# Editing an antibody Fv against a plant NADH dehydrogenase assembly factor

The target is NADH dehydrogenase [ubiquinone] 1 alpha subcomplex assembly factor 3 from flowering plants, possibly a single domain of it: MEFEFLGMQMNSISGGFFRFDETSFKVNGVKYEGSLLCVGNLLMSWSPRNFSQITTDSLSIFQTVRPIPELLIVGCGRYNHPLNPQVRQFIKSIGMKLEILDSRNAASTYNILNEEGRIVAAALLPYGVTS

The starting binder is an antibody Fv: VH: EVQLQESGPSLVKPSQTLSLTCSVTGDSVSRNRWSWIRKFPGNKLEYMGYINAWGSTYYHPSLKSRISITRDTSKNQHYLQLSSVTTEDTATYYCANGGLFYWGEGTLVTVSA VL: DIVLTQSPATLSVTPGDSVSLSCRASQSIGSYLHWYQQKSHESPRLLIKYNNILFSGIPSRFSGSGSGTDFTLSINSVETEDFGMYFCQQRYNGNYTFGGGTKLEIK

Co-folded model of the target and the binder:
């Protein structure tokens, strides 16, 4: 069962959730390995490989993007984890709301809000990441 | 509470550019994604594309060479331009929000010599 | 493009009947299917989002079911205001497509 993540620039993907492995996402029918960052119409490789590598530097694009998303959705991998307080304060200082979920719920929440036309961004670790 | 209203010419000649305006009240054009949809004679609906809050656009591949969606945030409006029209572009044109939860009333555009 | 095939094309019923309208997708679209109603001289109105979530203000006699490729809109006890066109729409990808519609008409 793959994680399904609907990007703004991509065609649709097959229905339901299925996983090829715990290291990838399927976005609009295309498989992507590793962590993903989505903002605006851009889908990018994201450098963090685990939760502890999520730093303010890893999210620095949000200092320059305009308009600022109203919500950043962070997918923590398999389990929900509290984000480092310095990172939370960084996102708050930019003016974004922050939602932190396991990566399955994060992808689903992004898909719903994005399809509803909300200004949301996502930063997702693969589901298999446990730390 | 979001209200959308299409406006523009009801008759366009072949080869010309169809230009429509969507006026939005109850929400800000700069804070949302805004879509255009058209309904052909015979009840066929076609999604045309959108402009998002970053000013980026998505266009249906069949229209990509002829379509332009733009916005003016100071007037709270977004616009559709469709170039090189033919009689096959005759349709009722709707604007809608990004989720297609709220639609304008629609405006019939006839392409005829 | 993902093709949505709606059946029947026309459904003639008496108020009070219960009906089901079918929408079939040419590939699996998960639950990313929406249902719209369009009455004569009106714009489309969203009824059901994401297969089975009733939109705000829509009467509970409307419901959606199915998944993947086969979807059904059900109307329990059709009322006189329900006559009109019904369209399904997939939002699985950026090439959003609509079904051809089912006309619900009075018998």
């Amino acid at each position: 069962m793959e994680f399904e993540f609907l990007g703004m620039q991509m065609n649709s993907i097959s229905g339901g959730f299925f996983r090829f492995d715990e290291t990838s996402f399927k976005v609009n029918g295309v498989k992507y390995e590793g962590s993903l960052l989505c903002v605006g119409n851009l889908l990018m490789s994201w450098s963090p490989r685990n939760f502890s590598q999520i730093t303010t530097d890893s999210l620095s694009i949000f200092q320059t993007v305009r308009p600022i998303p109203e919500l950043l959705i962070v997918g923590c991998g398999r389990y929900n984890h509290p984000l480092n307080p310095q990172v939370r304060q960084f996102i708050k200082s930019i003016g974004m709301k922050l939602e932190i979920l396991d990566s399955r719920n994060a992808a689903s929440t992004y898909n719903i809000l994005n399809e509803e036309g909300r200004i949301v961004a996502a930063a997702l670790l693969p589901y298999g990441v446990t730390s | 509470e979001v209200q959308l209203q299409e406006s523009g010419p009801s008759l366009v000649k072949p080869s010309q550019t169809l230009s429509l305006t969507c006026s939005v009240t109850g929400d800000s054009v700069s804070r949302n994604r805004w879509s255009w949809i058209r309904k052909f004679p015979g009840n066929k609906l076609e999604y045309m594309g959108y402009i998002n809050a970053w000013g980026s656009t998505y266009y249906h591949p069949s229209l990509k060479s002829r379509i332009s969606i733009t916005r003016d945030t100071s007037k709270n409006q977004h616009y559709l331009q469709l170039s090189s029209v033919t009689t096959e572009d005759t349709a009722t044109y709707y604007c809608a929000n990004g989720g297609l939860f709220y639609w304008g009333e629609g405006t019939l555009v006839t392409v005829s010599a | 493009d993902i093709v949505l095939t709606q059946s029947p094309a026309t459904l003639s019923v008496t108020p009070g009947d219960s009906v089901s309208l079918s929408c079939r997708a040419s590939q699996s679209i998960g639950s990313y299917l929406h249902w719209y109603q369009q009455k004569s001289h009106e714009s489309p109105r969203l009824l059901i989002k994401y297969n089975n979530i009733l939109f705000s203000g829509i009467p509970s006699r409307f419901s959606g079911s199915g998944s993947g490729t086969d979807f059904t809109l059900s109307i329990n006890s059709v009322e006189t205001e329900d006559f009109g066109m019904y369209f399904c729409q997939q939002r699985y990808n950026g090439n959003y497509t609509f079904g051809g519609g089912t006309k619900l008409e009075i018998k």

Binder residues are marked HC (heavy chain) or LC (light chain) and numbered sequentially along each chain. Unmarked residues are the target's. All structures and binding outcomes here come from computational prediction, not from measurement.

The site has two main parts. On a helical stretch, acidic E115 and E116 form salt bridges with LC R91 and LC K49, respectively, while HC R33 hydrogen-bonds to the backbone of N114 and E115. On a less polar patch, HC W54 lies against G40, R66, P67 and I119, with HC S56 beside N41. Each variant is built on, and compared with, the best design so far, called the incumbent.

1. What does HC N52L do in CDR-H2? It is predicted to impair binding severely. The asparagine only grazes G40 and N41, yet with leucine the Fv cannot be placed reliably on the target. Such light contact does not explain the loss, though a small polar side chain may help shape the loop that carries HC W54.

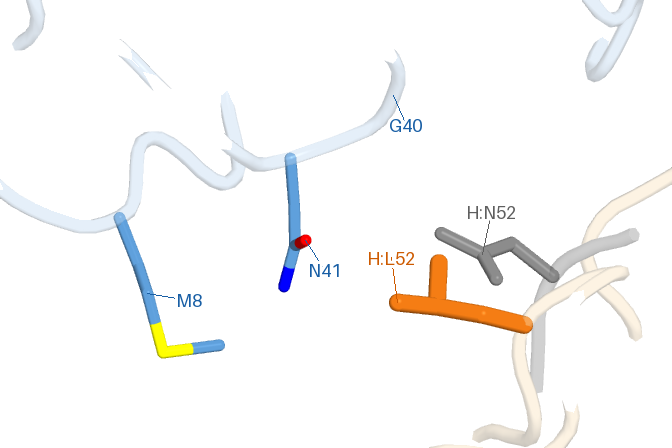
HC N52L near M8, G40 and N41, with the old side chain gray, the new one orange and target residues blue. In every panel, a dashed line is a polar contact in that particular model; a bond that most other predictions lack is treated as absent in the text.

2. How does HC S56Q, in the same loop, fare? It outperforms the incumbent in silico and replaces it. Serine simply rests against N41, whereas glutamine keeps that contact and adds a hydrogen bond to the N41 backbone. Its longer reach probably brings the amide within bonding distance. HC R33 also settles against E115.

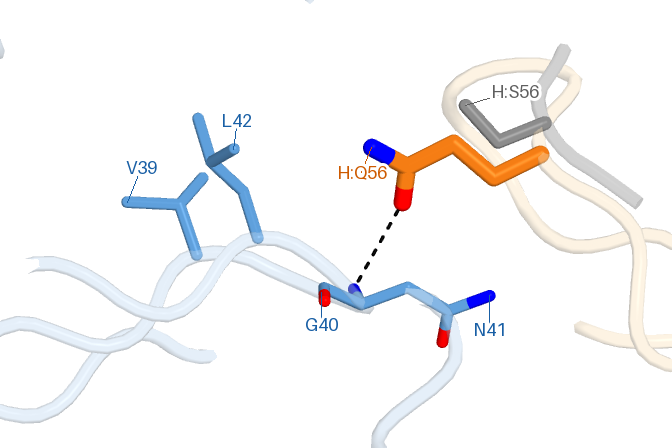
HC S56Q with V39, G40, N41 and L42.

3. What follows from HC Y50R + LC Y50F + LC N93H + LC G94R? The predicted effect is strongly negative, and no dependable binding arrangement emerges. HC Y50, in CDR-H2, had leaned on N11 and hydrogen-bonded to N41, while the three LC residues only skimmed the target. Losing that tyrosine is a plausible cause, but the edits cannot be judged separately.

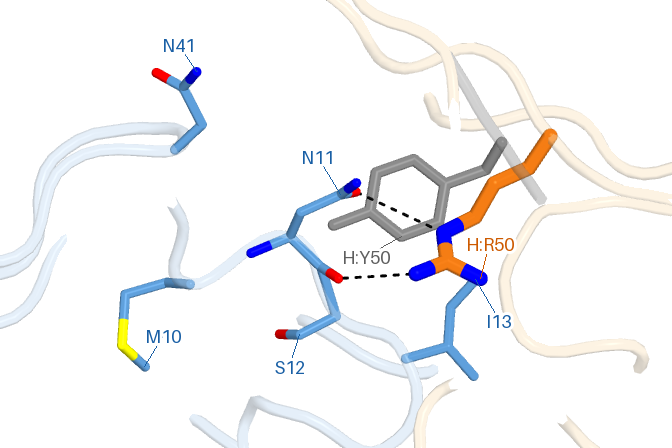
HC Y50R with M10, N11, S12, I13 and N41.

4. Does LC Y32R, in CDR-L1, change anything? It is predicted to be neutral and is not kept. Tyrosine brushes N111 in the incumbent, and arginine brushes N111 and E115 without forming a salt bridge. HC G99 and LC Y50 gain hydrogen bonds to E116 and E115, respectively, while HC R33 and LC Y96 lose contacts with E115. The changes may simply offset one another.

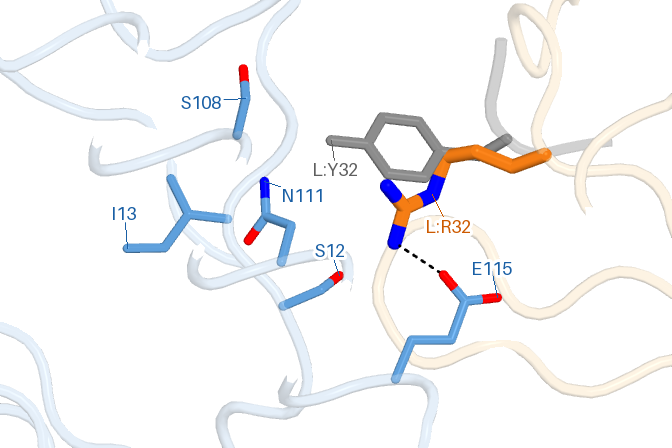
LC Y32R with S12, I13, S108, N111 and E115.

5. What about HC N52D + LC R91I + LC Y92F + LC Y96F? This is a far poorer predicted binder, whose position on the target is uncertain. In CDR-L3, LC R91 and LC Y96 both met E115, the tyrosine through a hydrogen bond, while LC Y92 made no lasting contact. Stripping polar groups from around a carboxylate could be costly, but the sensitive HC N52 changes too, so the cause stays open.

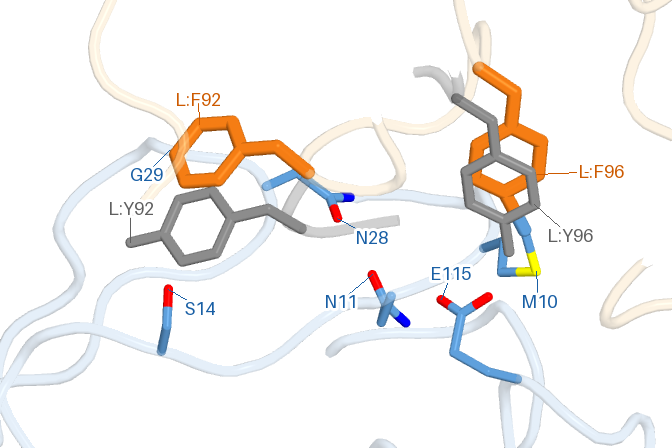
LC Y92F + LC Y96F with M10, N11, S14, N28, G29 and E115.

6. What happens with HC R33Y in CDR-H1? It underperforms badly in silico. Arginine hydrogen-bonds to the backbone of N114 and E115 and forms a salt bridge with E115; with tyrosine, no trustworthy complex is found. Tyrosine lacks both the charge and the array of hydrogen-bond donors, which likely suit the exposed carbonyls at the end of this helix.

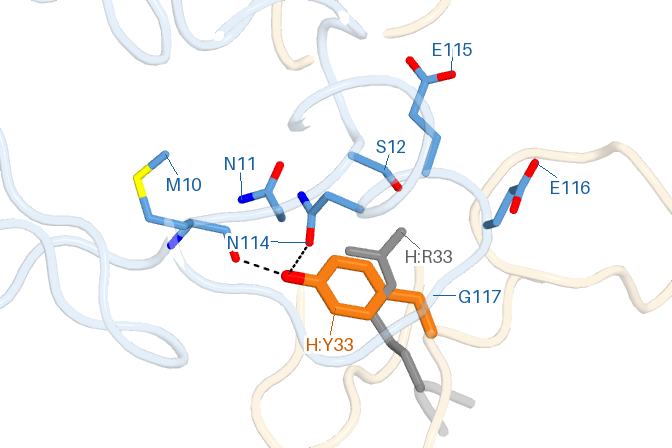
HC R33Y with M10, N11, S12, N114, E115, E116 and G117.

7. How does LC N95D, in CDR-L3, compare? Predicted binding is essentially unchanged, and the incumbent stays. Neither residue holds a contact with the target, which may be why the added negative charge is tolerated. Elsewhere, LC Y50 gains a hydrogen bond to the I112 backbone and HC R33 eases away from E115.

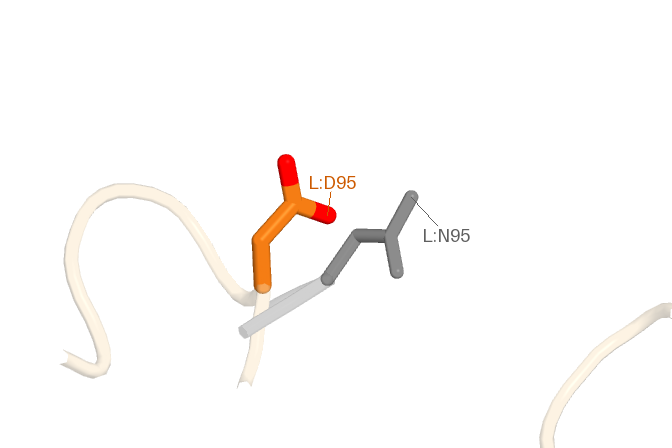
LC N95D, with no target residue near enough to be drawn.

8. What comes of HC A53V + HC W54M + LC Y50F + LC Y92P? The combination is predicted to be highly deleterious, leaving no credible docking. HC W54 had covered V39, G40, P67, P69 and I119 and hydrogen-bonded to the P67 backbone, with HC A53 against I119. Methionine offers neither the broad ring nor its NH donor. That makes it a likely contributor, although the other edits, including a proline in CDR-L3, may share responsibility.

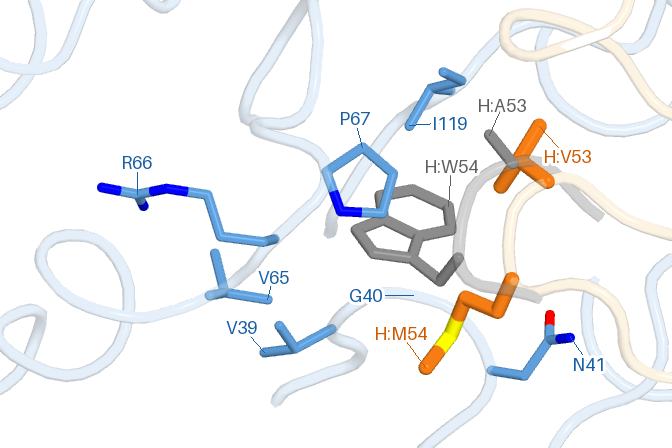
HC W54M + HC A53V with V39, G40, N41, V65, R66, P67 and I119.

9. What is the effect of LC Y50H in CDR-L2? It is predicted to improve binding and becomes the incumbent. Tyrosine had only glancing contact with I112, E115 and E116. Histidine sits against all three and hydrogen-bonds to both glutamates, although LC Y96 loses its bond to E115. The smaller ring, with nitrogens able to donate to carboxylates, seems to fit this acidic stretch better.

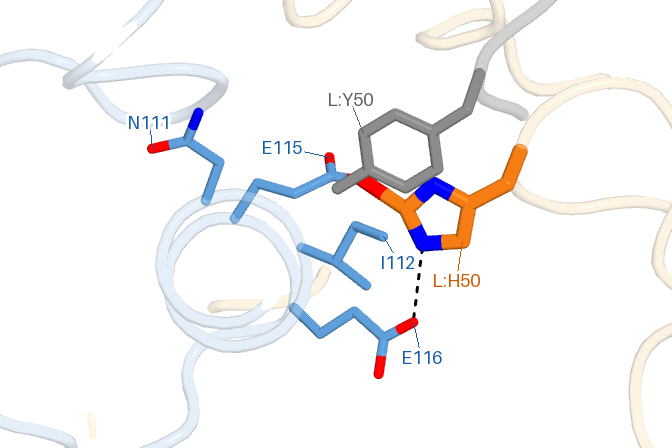
LC Y50H with N111, I112, E115 and E116.

10. Where does HC N32K + HC R33Y + HC T57N + LC Y32P lead? It gives a poorer predicted binder. HC Y33 leans on I119 in place of arginine's bonds to the N114 and E115 backbone. LC P32 gives up tyrosine's contact with F18, and LC H50 loses hold of E115. HC K32 and HC N57 behave much like the residues they replace. The result agrees with variant 6, though the loss is milder for reasons the contacts leave unclear.

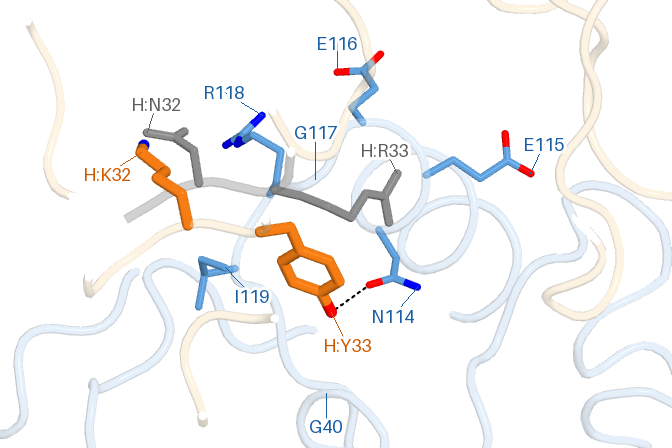
HC R33Y + HC N32K with G40, N114, E115, E116, G117, R118 and I119.

11. And LC H50S, back in CDR-L2? The predicted effect is negative. Histidine's contacts with I112, E115 and E116 disappear, and the backbone bond from HC T57 to N41 goes too. Serine is polar but probably too short to reach, so a small size alone does not appear to be what this position needs.

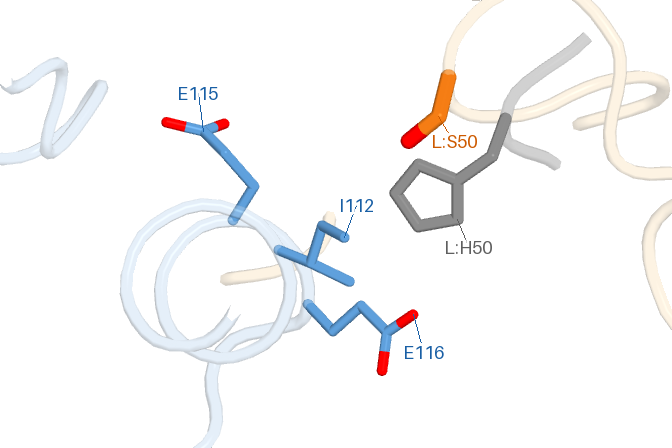
LC H50S with I112, E115 and E116.

12. Does LC G30T matter in CDR-L1? It performs on a par with the incumbent in silico and is set aside. Neither glycine nor threonine engages the target consistently. LC Y32 picks up contact with F17 and LC Y92 a hydrogen bond to R19, but these peripheral additions bring no predicted benefit.

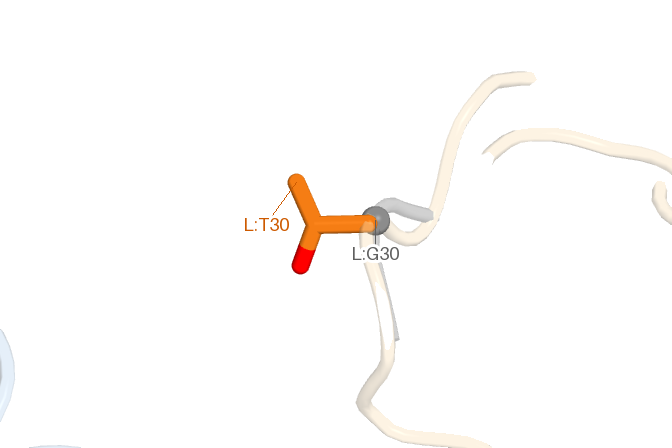
LC G30T, with no target residue close enough to appear.

13. How does HC G98V play out in CDR-H3? It is predicted to impair binding greatly. Glycine lies just within reach of E115, E116 and G117, whereas valine presses on I13. HC R33 loses its bond to the E115 backbone, HC Q56 its bond to N41, and HC A53 its contact with P67. New bonds from HC R33 to N114 and HC W54 to R66 do not compensate. The added bulk probably nudges the heavy chain out of register.

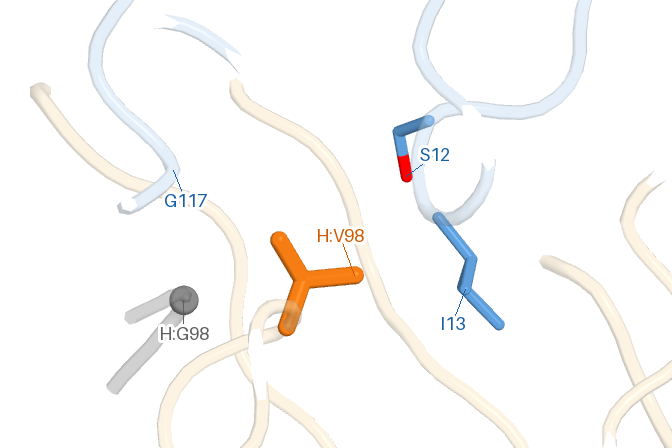
HC G98V with S12, I13 and G117.

14. What results from HC N52D + HC A53Y + LC Y32K + LC N93G? The variant underperforms by a wide margin in silico, and the Fv shifts on the target. HC D52 leaves G40 and N41, HC Y53 keeps alanine's partners P67 and I119, and LC G93 grazes I13 where asparagine grazed S14. LC K32 trades contact with F18 for a salt bridge to E115. Meanwhile HC W54 moves onto R66, losing V39, P69 and its bond to P67. Either CDR-H2 edit might displace it, but neither is isolated.

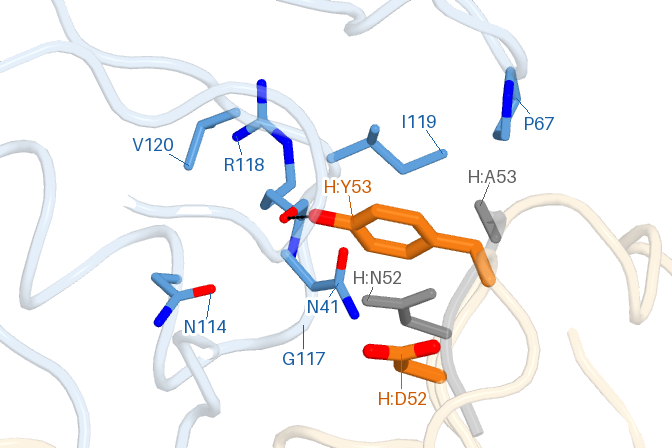
HC A53Y + HC N52D with N41, P67, N114, G117, R118, I119 and V120.

15. What does LC I29G + LC G30T + LC Y32K + LC N95D do? The set is predicted to be beneficial and becomes the incumbent. The edited residues hardly meet the target: LC T30 skims S14, and LC K32 lacks tyrosine's contact with F18. Instead, LC N93 gains contact with N28 and a bond to the G29 backbone, and HC R33 gains a bond to N114. HC Y58 leaves N11, and LC H50 loses its bond to E115. A reshaped CDR-L1 may let CDR-L3 sit closer. LC G30T and LC N95D were each neutral alone, and no single edit can be credited.

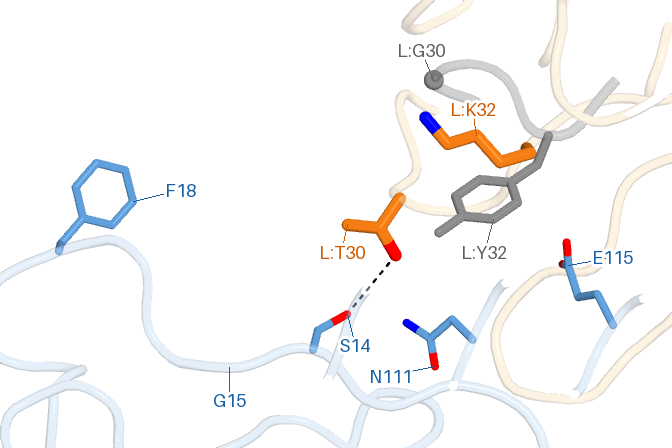
LC Y32K + LC G30T with S14, G15, F18, N111 and E115.

16. What about HC T57Y in CDR-H2? It is predicted to be neutral and is not adopted. Threonine only brushes N41, while tyrosine bonds to it through the binder's backbone, which needs no particular side chain. HC Q56 adds contacts with V39 and G40, again without predicted gain.

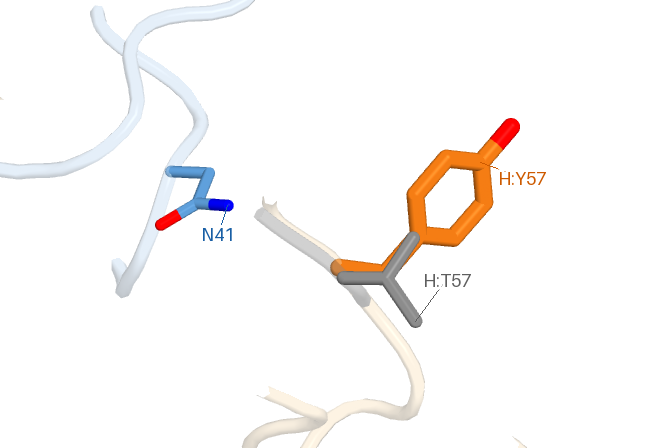
HC T57Y beside N41.

The best design overall is variant 15, carrying HC S56Q + LC I29G + LC G30T + LC Y32K + LC Y50H + LC N95D. It is a far better predicted binder than the starting Fv, with a confidently modelled interface.

Its sequence is: VH: EVQLQESGPSLVKPSQTLSLTCSVTGDSVSRNRWSWIRKFPGNKLEYMGYINAWGQTYYHPSLKSRISITRDTSKNQHYLQLSSVTTEDTATYYCANGGLFYWGEGTLVTVSA VL: DIVLTQSPATLSVTPGDSVSLSCRASQSGTSKLHWYQQKSHESPRLLIKHNNILFSGIPSRFSGSGSGTDFTLSINSVETEDFGMYFCQQRYNGDYTFGGGTKLEIK

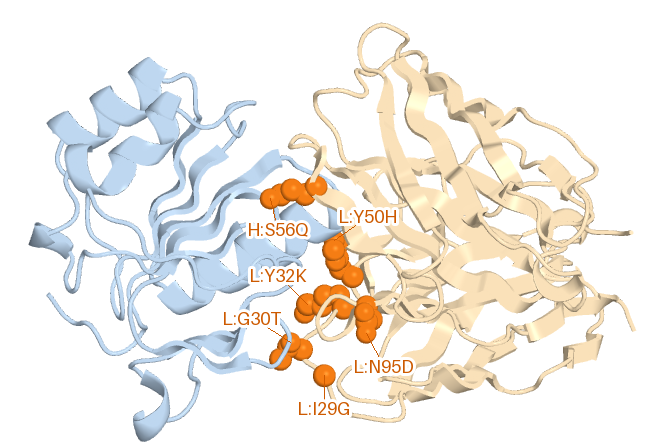
The whole final complex, with the target pale blue, the binder pale orange and side chains that differ from the start as orange spheres.

What does this target want from a binder? Around N114, E115 and E116, the predictions favor cationic or hydrogen-bond-donating side chains with enough reach. Single edits support arginine at HC 33 and histidine, over tyrosine or serine, at LC 50. LC K49, LC R91 and HC F101 complete this patch, though none was tested alone.

Across V39, G40, P67, P69 and I119, the modelled interface rests on the broad ring of HC W54, with small HC A53 beside it. At N41, the predictions favor glutamine at HC 56, accompanied by hydrogen bonding from HC Y50. LC N93 and LC G94 extend the interface to N28 and G29.

The predictions argue against replacing HC R33 with tyrosine, adding bulk at HC G98, or disturbing HC N52, whose every replacement appears in a much poorer predicted binder. HC 57, LC 30, LC 32 and LC 95 look more permissive, and extra contacts at the rim need not improve predicted binding.